Interviewer: The target is a zinc-ribbon 15 domain-containing protein from Marinifilaceae: MIFIFGANDKVIEQRQSYQQEHCYNCNNTTHWTLEKNATFASLFFISVFPIKTRYIYYCPICRNGRQLEKEEYERMR

The starting binder is a nanobody: EVQLVESGGGLVQPGGSLRLSCAASGVTSSNNFMGWFRQAPGKGREFVATHDRYLGIIRTNYADSVKGRFTISRDNAGNSVYLQMNSLRAEDTAVYYCLFKDEEYGTPFFDDQYWGQGTQVTVSS

In silico complex, binder last:
């Protein structure tokens, strides 16, 4: 019997920052994106459970930004 | 190593059109970002248009100054990006740079982004 395992990524939470941020990469000032996403284990192309969670904060124009620790994300949410 | 080749610049009269192309080689990810930025003499580099393939969703952005006149697009393989520039104005004169990021989750590493050499666009009568 052959098991089909995979992983796929999903955005769980996303919002714009309340304050504008200056992006030194693209020289634009805009509201940044605060995002929680996760990699889910899949079985037969069905997402089963999260195996890795990521918290990121980035410029939506050029995608320059940084990864956050969970505690930091929760304070910014 | 990702390499970018820009083309399509030139001299054009106001109201004219140009189509810029940027071809990326060495691409390693299906989730990637390509965009066009420009820099006029004595000014900073500014955003023009972006095309972002992000987790099965396509997101596009345009600077307010080019909305309705410029259109960004990608080929089927996603390794080339195009900028169709219509109704060109003198203020569109600049060196246009292609930006490529080959990162699945928008990591904040400058080392993971690539800029082209630039192509000159001059709008003058």
């Amino acid at each position: 019997m052959i098991f089909i395992f995979g992983a796929n990524d999903k955005v769980i939470e996303q919002r714009q920052s309340y304050q504008q941020e200056h992006c030194y990469n693209c020289n634009n000032t805009t509201h940044w994106t605060l995002e929680k996403n996760a990699t889910f284990a899949s079985l037969f192309f069905i997402s089963v459970f999260p195996i890795k969670t990521r918290y990121i904060y980035y410029c939506p124009i050029c995608r320059n930004g940084r990864q956050l620790e969970k505690e930091e994300y929760e304070r910014m949410r | 190593e990702v390499q970018l080749v820009e083309s399509g610049g030139g001299l054009v009269q106001p109201g004219g059109s140009l189509r810029l192309s940027c071809a990326a080689s060495g691409v390693t990810s299906s989730n990637n970002f390509m965009g066009w930025f420009r820099q006029a003499p004595g000014k900073g580099r500014e955003f023009v248009a972006t095309h972002d393939r992000y987790l099965g969703i396509i997101r596009t952005n345009y600077a307010d100054s080019v909305k309705g006149r410029f259109t960004i697009s990608r080929d089927n393989a996603g390794n080339s990006v195009y900028l169709q520039m219509n109704s060109l104005r003198a203020e569109d004169t600049a060196v246009y740079y292609c930006l490529f990021k080959d990162e699945e989750y928008g990591t904040p590493f400058f080392d993971d982004q690539y800029w082209g050499q630039g192509t000159q666009v001059t709008v003058s009568s």

With residues numbered sequentially along each chain, where does it sit?

Designer: These structures and outcomes are computed, not measured. The binder's Phe33 covers the target's Ile61, Cys62 and Arg63, while framework Phe37 and Phe47 reach Cys26, Asn28 and Ile61. In CDR2, Asp52 forms a salt bridge with target Arg63. CDR3 touches target Asp9, Asn25 and Asn64.

Interviewer: What happens with Tyr54Trp, Lys101Ala and Gly106Asp?

Designer: The mutant ranks far worse, with no reliable binding arrangement. Tyr54 hydrogen-bonds to target Glu35, and Lys101 to the Arg63 backbone. Both bonding groups disappear, which may matter, but the three effects cannot be separated.

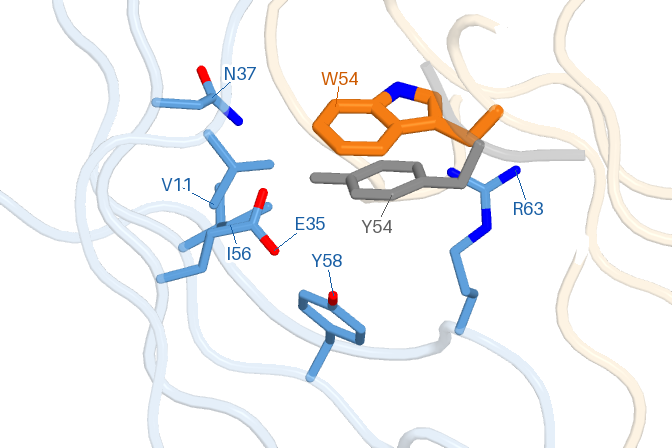
Tyr54Trp near Glu35 and Arg63, with the old side chain gray, the new one orange and target residues blue. In every panel, a dashed line is a polar contact in that particular model; the text goes by what most predictions agree on, which may be fewer bonds.

Interviewer: And Tyr105Asn with Phe110Leu, in CDR3?

Designer: That is predicted to be neutral, so the start remains the running best. Asn105 gives up tyrosine's hydrogen bond to target Asp9, and Leu110 loses the packing on Asn64. Those contacts appear dispensable.

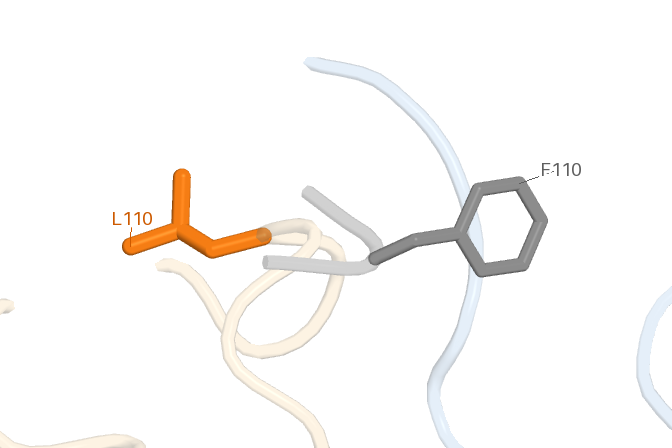
Phe110Leu, with no target residue close enough to draw.

Interviewer: How do Phe33Trp, Tyr54Ser and Gly106Arg fare?

Designer: They rank much worse, and the binder's placement becomes uncertain. Tryptophan may crowd CDR1 against the target's Ile61 and Cys62, while serine probably cannot reach Glu35.

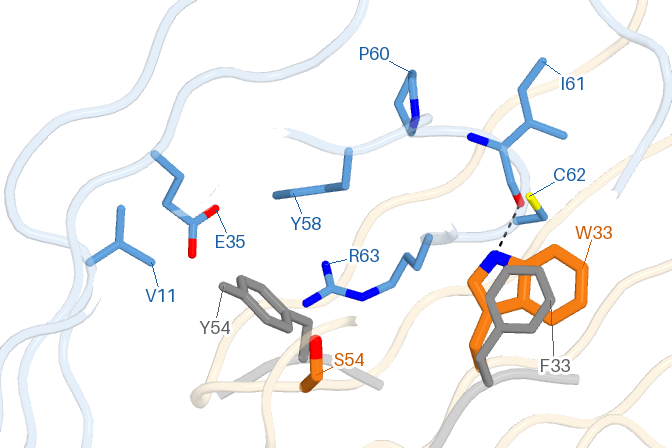
Phe33Trp and Tyr54Ser near target Glu35, Ile61, Cys62 and Arg63.

Interviewer: What about Asp52Asn with Phe110Met?

Designer: The pair is predicted to be deleterious, with no dependable pose. Asparagine keeps aspartate's shape but lacks the charge that pairs with target Arg63. That is a plausible cause, though Phe110's ring also leaves Asn64.

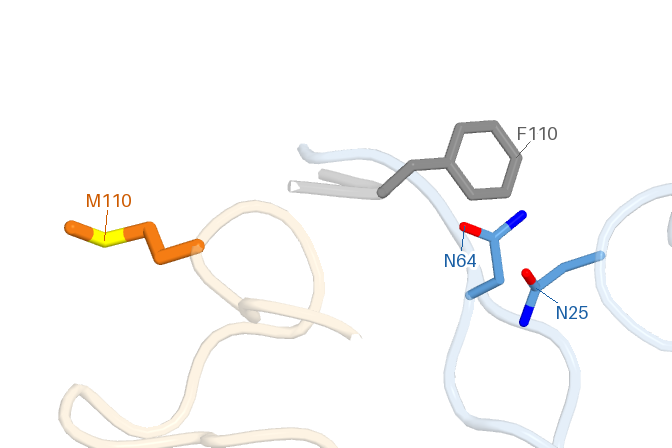
Phe110Met near target Asn25 and Asn64.

Interviewer: Take Phe33Tyr, Tyr54Asn and Leu99Ser.

Designer: This mutant ranks far worse and docks without confidence. It adds a hydroxyl beside the target's hydrophobic Ile61 and removes the ring lying on Glu35 and Arg63. Leu99 only grazes Asn25, but might support CDR3.

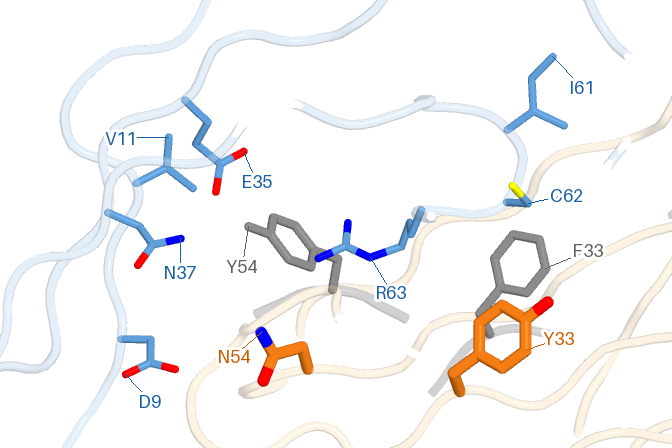
Tyr54Asn and Phe33Tyr near target Glu35, Ile61 and Arg63.

Interviewer: And Arg59Trp with Gln113Ser?

Designer: They are predicted to be strongly deleterious, leaving the pose unresolved. Binder Arg59 sits near target Arg63, so removing a like charge sounds helpful. However, tryptophan is bulky, and serine may be too short to keep Gln113's hydrogen bond to target Asn25.

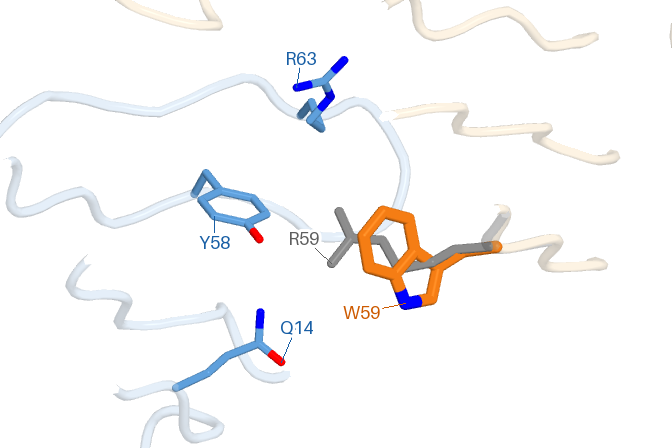
Arg59Trp near target Gln14, Tyr58 and Arg63.

Interviewer: What do Phe33Leu, Glu104Lys and Pro108Ile do?

Designer: They rank better and become the running best. Pro108 only brushes the target, whereas Ile108 packs against its Ile56, Tyr58 and Arg63, plausibly burying more hydrophobic surface. Leu33 keeps only the Cys62 contact, and Lys104 has no stable partner. Framework Asn61 gains a hydrogen bond to the target's Pro60 backbone, while Gln113 loses its bond to Asn25.

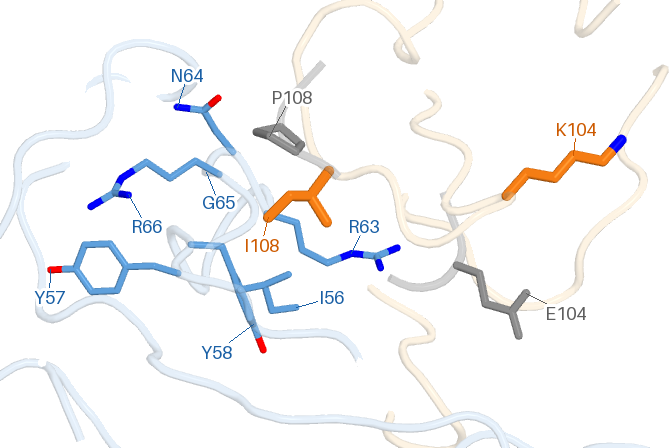
Pro108Ile and Glu104Lys, with target Ile56, Tyr58 and Arg63.

Interviewer: From there, Arg59Trp, Ile108Asp and Phe110Asn?

Designer: The result ranks far worse, with no trustworthy pose. Arg59 now hydrogen-bonds to target Tyr58, a bond tryptophan may not preserve. Aspartate also puts a charge where Ile108 packs, and Phe110's ring is lost.

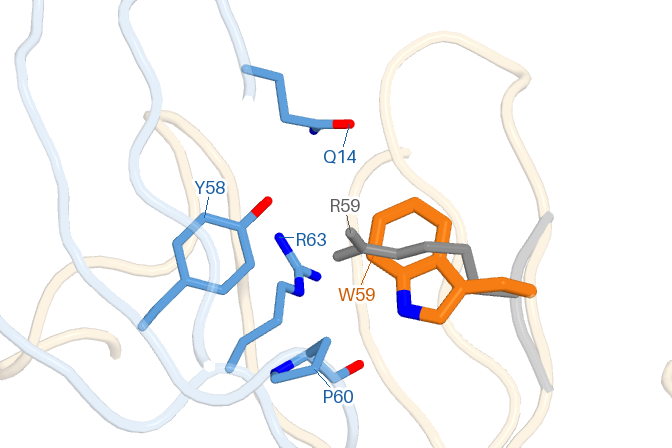
Arg59Trp beside target Gln14, Tyr58, Pro60 and Arg63.

Interviewer: How about Asp52Trp, Arg59Val and Lys101Val?

Designer: These are predicted to be highly deleterious, and the docking is unclear. The new hydrophobic side chains can supply neither the salt bridge to target Arg63 nor the hydrogen bond to Tyr58.

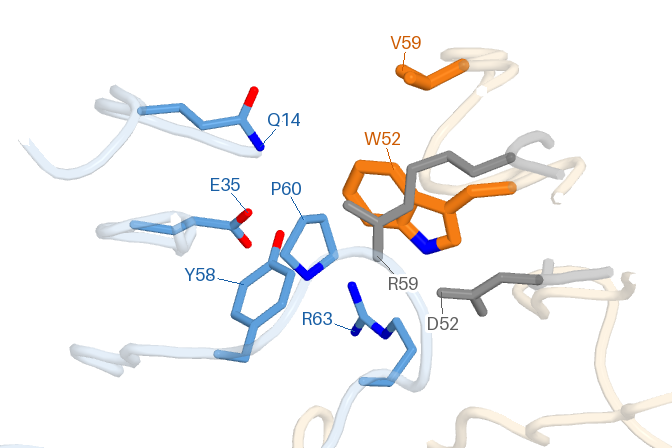
Asp52Trp and Arg59Val near target Tyr58 and Arg63.

Interviewer: And Arg53Ile, Tyr54Arg and Gln113Lys?

Designer: They rank much worse, without a settled pose. Arg54 could pair with target Glu35, but might be repelled by Arg63. The other two positions make only glancing contact beforehand.

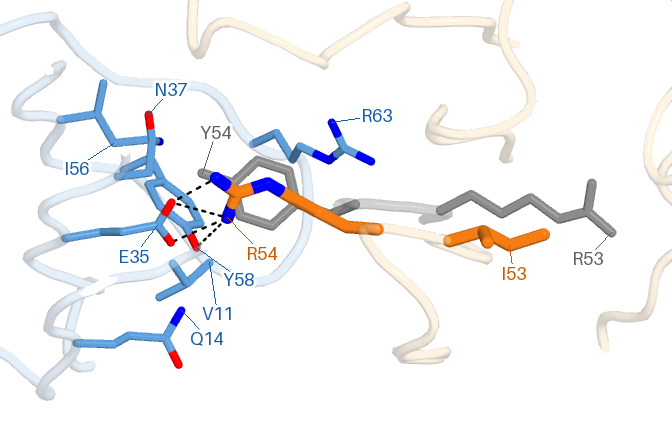
Tyr54Arg and Arg53Ile near target Glu35 and Arg63.

Interviewer: What comes of Lys101Arg with Ile108Arg?

Designer: The pair is predicted to be beneficial and is carried forward. Lys101 only skims the target by this point, whereas Arg101 hydrogen-bonds to the Cys62 backbone, perhaps helped by its longer reach. Gln113 regains its bond to Asn25. Arg108 loses isoleucine's packing and has no consistent contact, so that packing is evidently not essential.

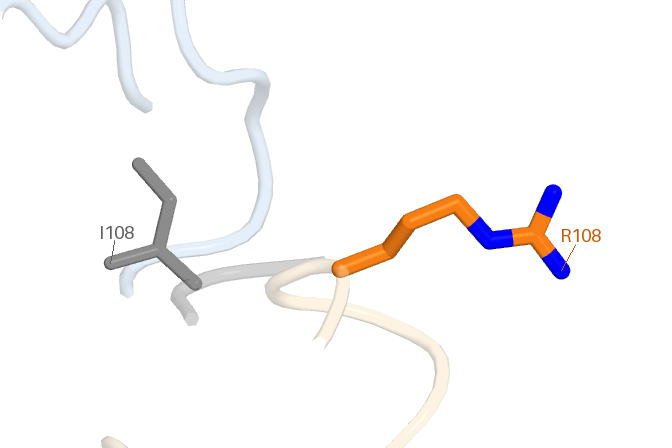
Ile108Arg, with no target residue near enough to show.

Interviewer: Consider Leu33Val, Tyr54Asn and Thr107Ile.

Designer: That mutant ranks far worse, and its placement is unreliable. Valine may fall short of target Cys62, and asparagine may miss Tyr54's partners, Glu35 and Arg63. Thr107 only brushes Gln67.

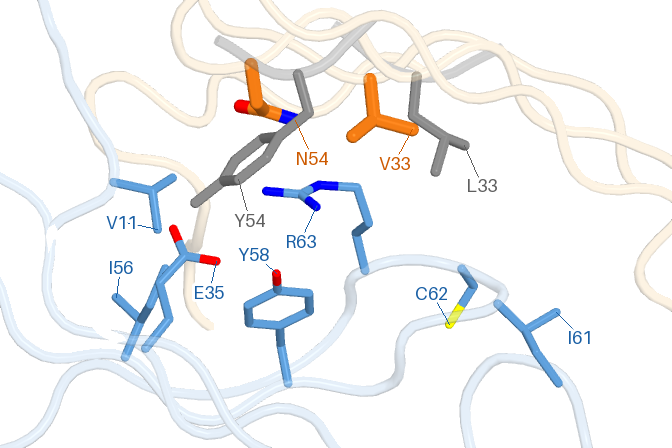
Tyr54Asn and Leu33Val near target Glu35, Cys62 and Arg63.

Interviewer: What about Tyr54Gln, Phe109Leu and Phe110Tyr?

Designer: They rank better, giving a new running best. The pose shifts. Gln54 gives up target Glu35 but still packs on Arg63, so the Glu35 bond is not required. Leu109 keeps contact with Gly65 and Arg66 and trades Asn64 for Ile56 and Tyr58, a surface suited to leucine. Tyr110, unlike Phe110 just before, packs on Arg63, and their backbones hydrogen-bond. Binder Arg59 switches from Tyr58 to Gln14 and Thr33. No single change can take the credit.

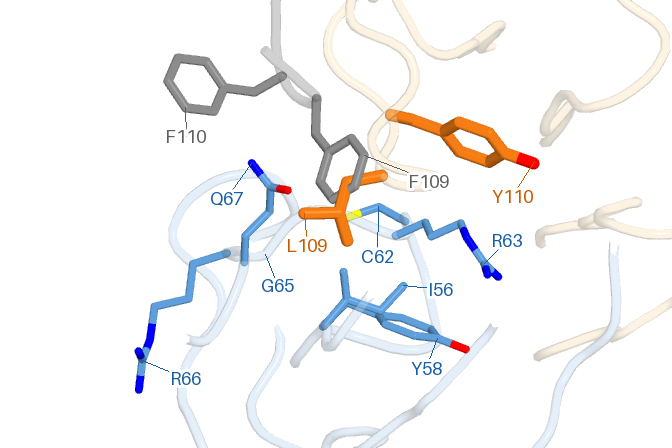
Phe109Leu and Phe110Tyr near target Ile56, Tyr58, Arg63 and Gly65.

Interviewer: Then Arg59Thr, Arg101Phe and Leu109Trp?

Designer: They are predicted to be strongly deleterious, with no convincing pose. Both arginines that hydrogen-bond to the target, at Gln14, Thr33 and Cys62, are removed. Tryptophan may also overfill leucine's space.

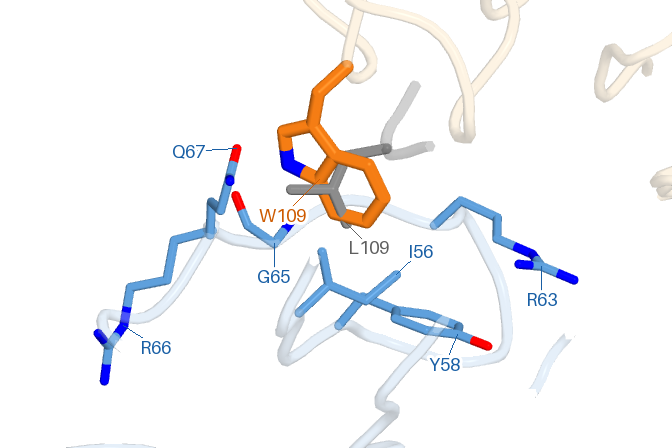
Leu109Trp near target Ile56, Tyr58, Gly65 and Arg66.

Interviewer: And Arg108Ser with Gln113Leu?

Designer: These rank far worse, leaving the docking in doubt. In the shifted pose, Arg108 forms a salt bridge with target Asp9 and packs on Arg54 despite their like charges. Serine cannot form that bridge, and leucine cannot replace Gln113's hydrogen bond to Asn25.

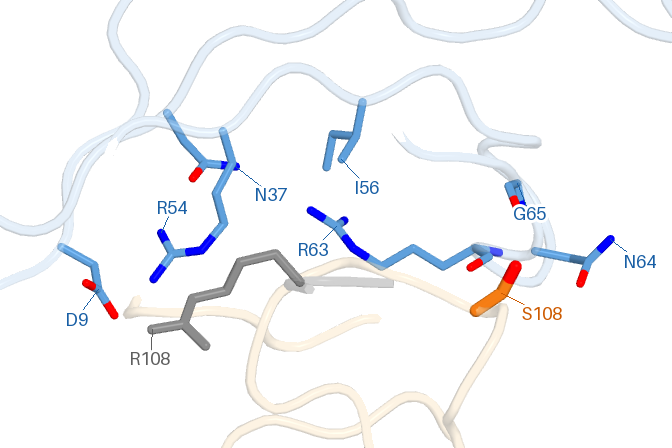
Arg108Ser near target Asp9, Arg54 and Arg63.

Interviewer: How do Asp102Glu, Glu103Asp and Asp112Asn fare?

Designer: They are predicted to be neutral and are not kept. None of these CDR3 positions holds the target before or after. Binder Leu55 loses its packing on target Asn37 at no apparent cost.

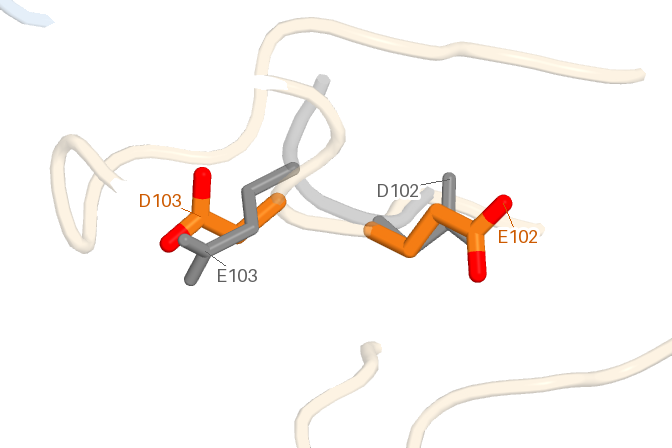
Asp102Glu and Glu103Asp, with no target residue close enough to draw.

Interviewer: What about Leu55Gly, Glu103Asp and Asp112Asn?

Designer: This mutant ranks better and is kept. Glycine gives up Leu55's packing on target Asp9 and Asn37, and the other two still make no lasting contact. Those two also appear in the previous, neutral mutant, which points toward Leu55Gly without isolating it. The contacts do not explain the gain.

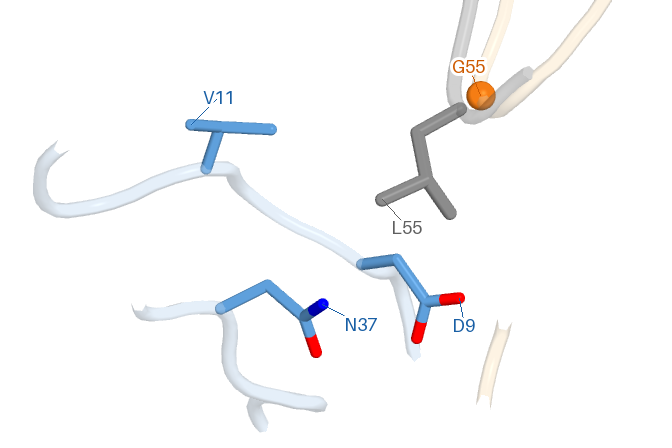
Leu55Gly near target Asp9, Val11 and Asn37.

Interviewer: Which design is best overall?

Designer: That one, which ranks far better than the start and has a confidently predicted interface: EVQLVESGGGLVQPGGSLRLSCAASGVTSSNNLMGWFRQAPGKGREFVATHDRQGGIIRTNYADSVKGRFTISRDNAGNSVYLQMNSLRAEDTAVYYCLFRDDKYGTRLYDNQYWGQGTQVTVSS

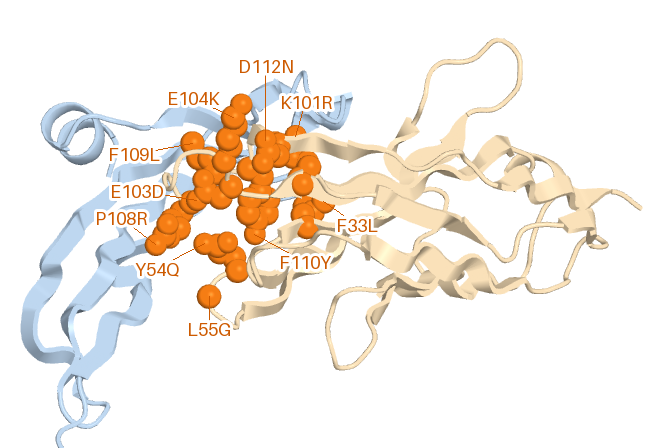
The final complex, with the target pale blue, the binder pale orange and changed side chains as orange spheres.

Interviewer: So what does this target want from a binder?

Designer: The predictions favor surrounding the target's Pro60 to Arg63 stretch. Its Arg63 takes a salt bridge from binder Asp52 and packing from Gln54 and Tyr110. Its backbone takes hydrogen bonds from Thr50, Asn61, Arg101 and Tyr110. Hydrophobic Leu33, Phe37 and Phe47 cover target Cys62, Cys26 and Ile61, while Leu109 fills the surface at Ile56 and Tyr58. Long polar side chains secure the edges: Arg59 to target Gln14 and Tyr58, Arg108 to Asp9, and Gln113 to Asn25.

The predictions argue against removing Asp52's charge, replacing Arg59 or Gln113, or putting tryptophan into the interface. Every such mutant ranks worse, though each carries other changes too, so these are patterns rather than isolated effects.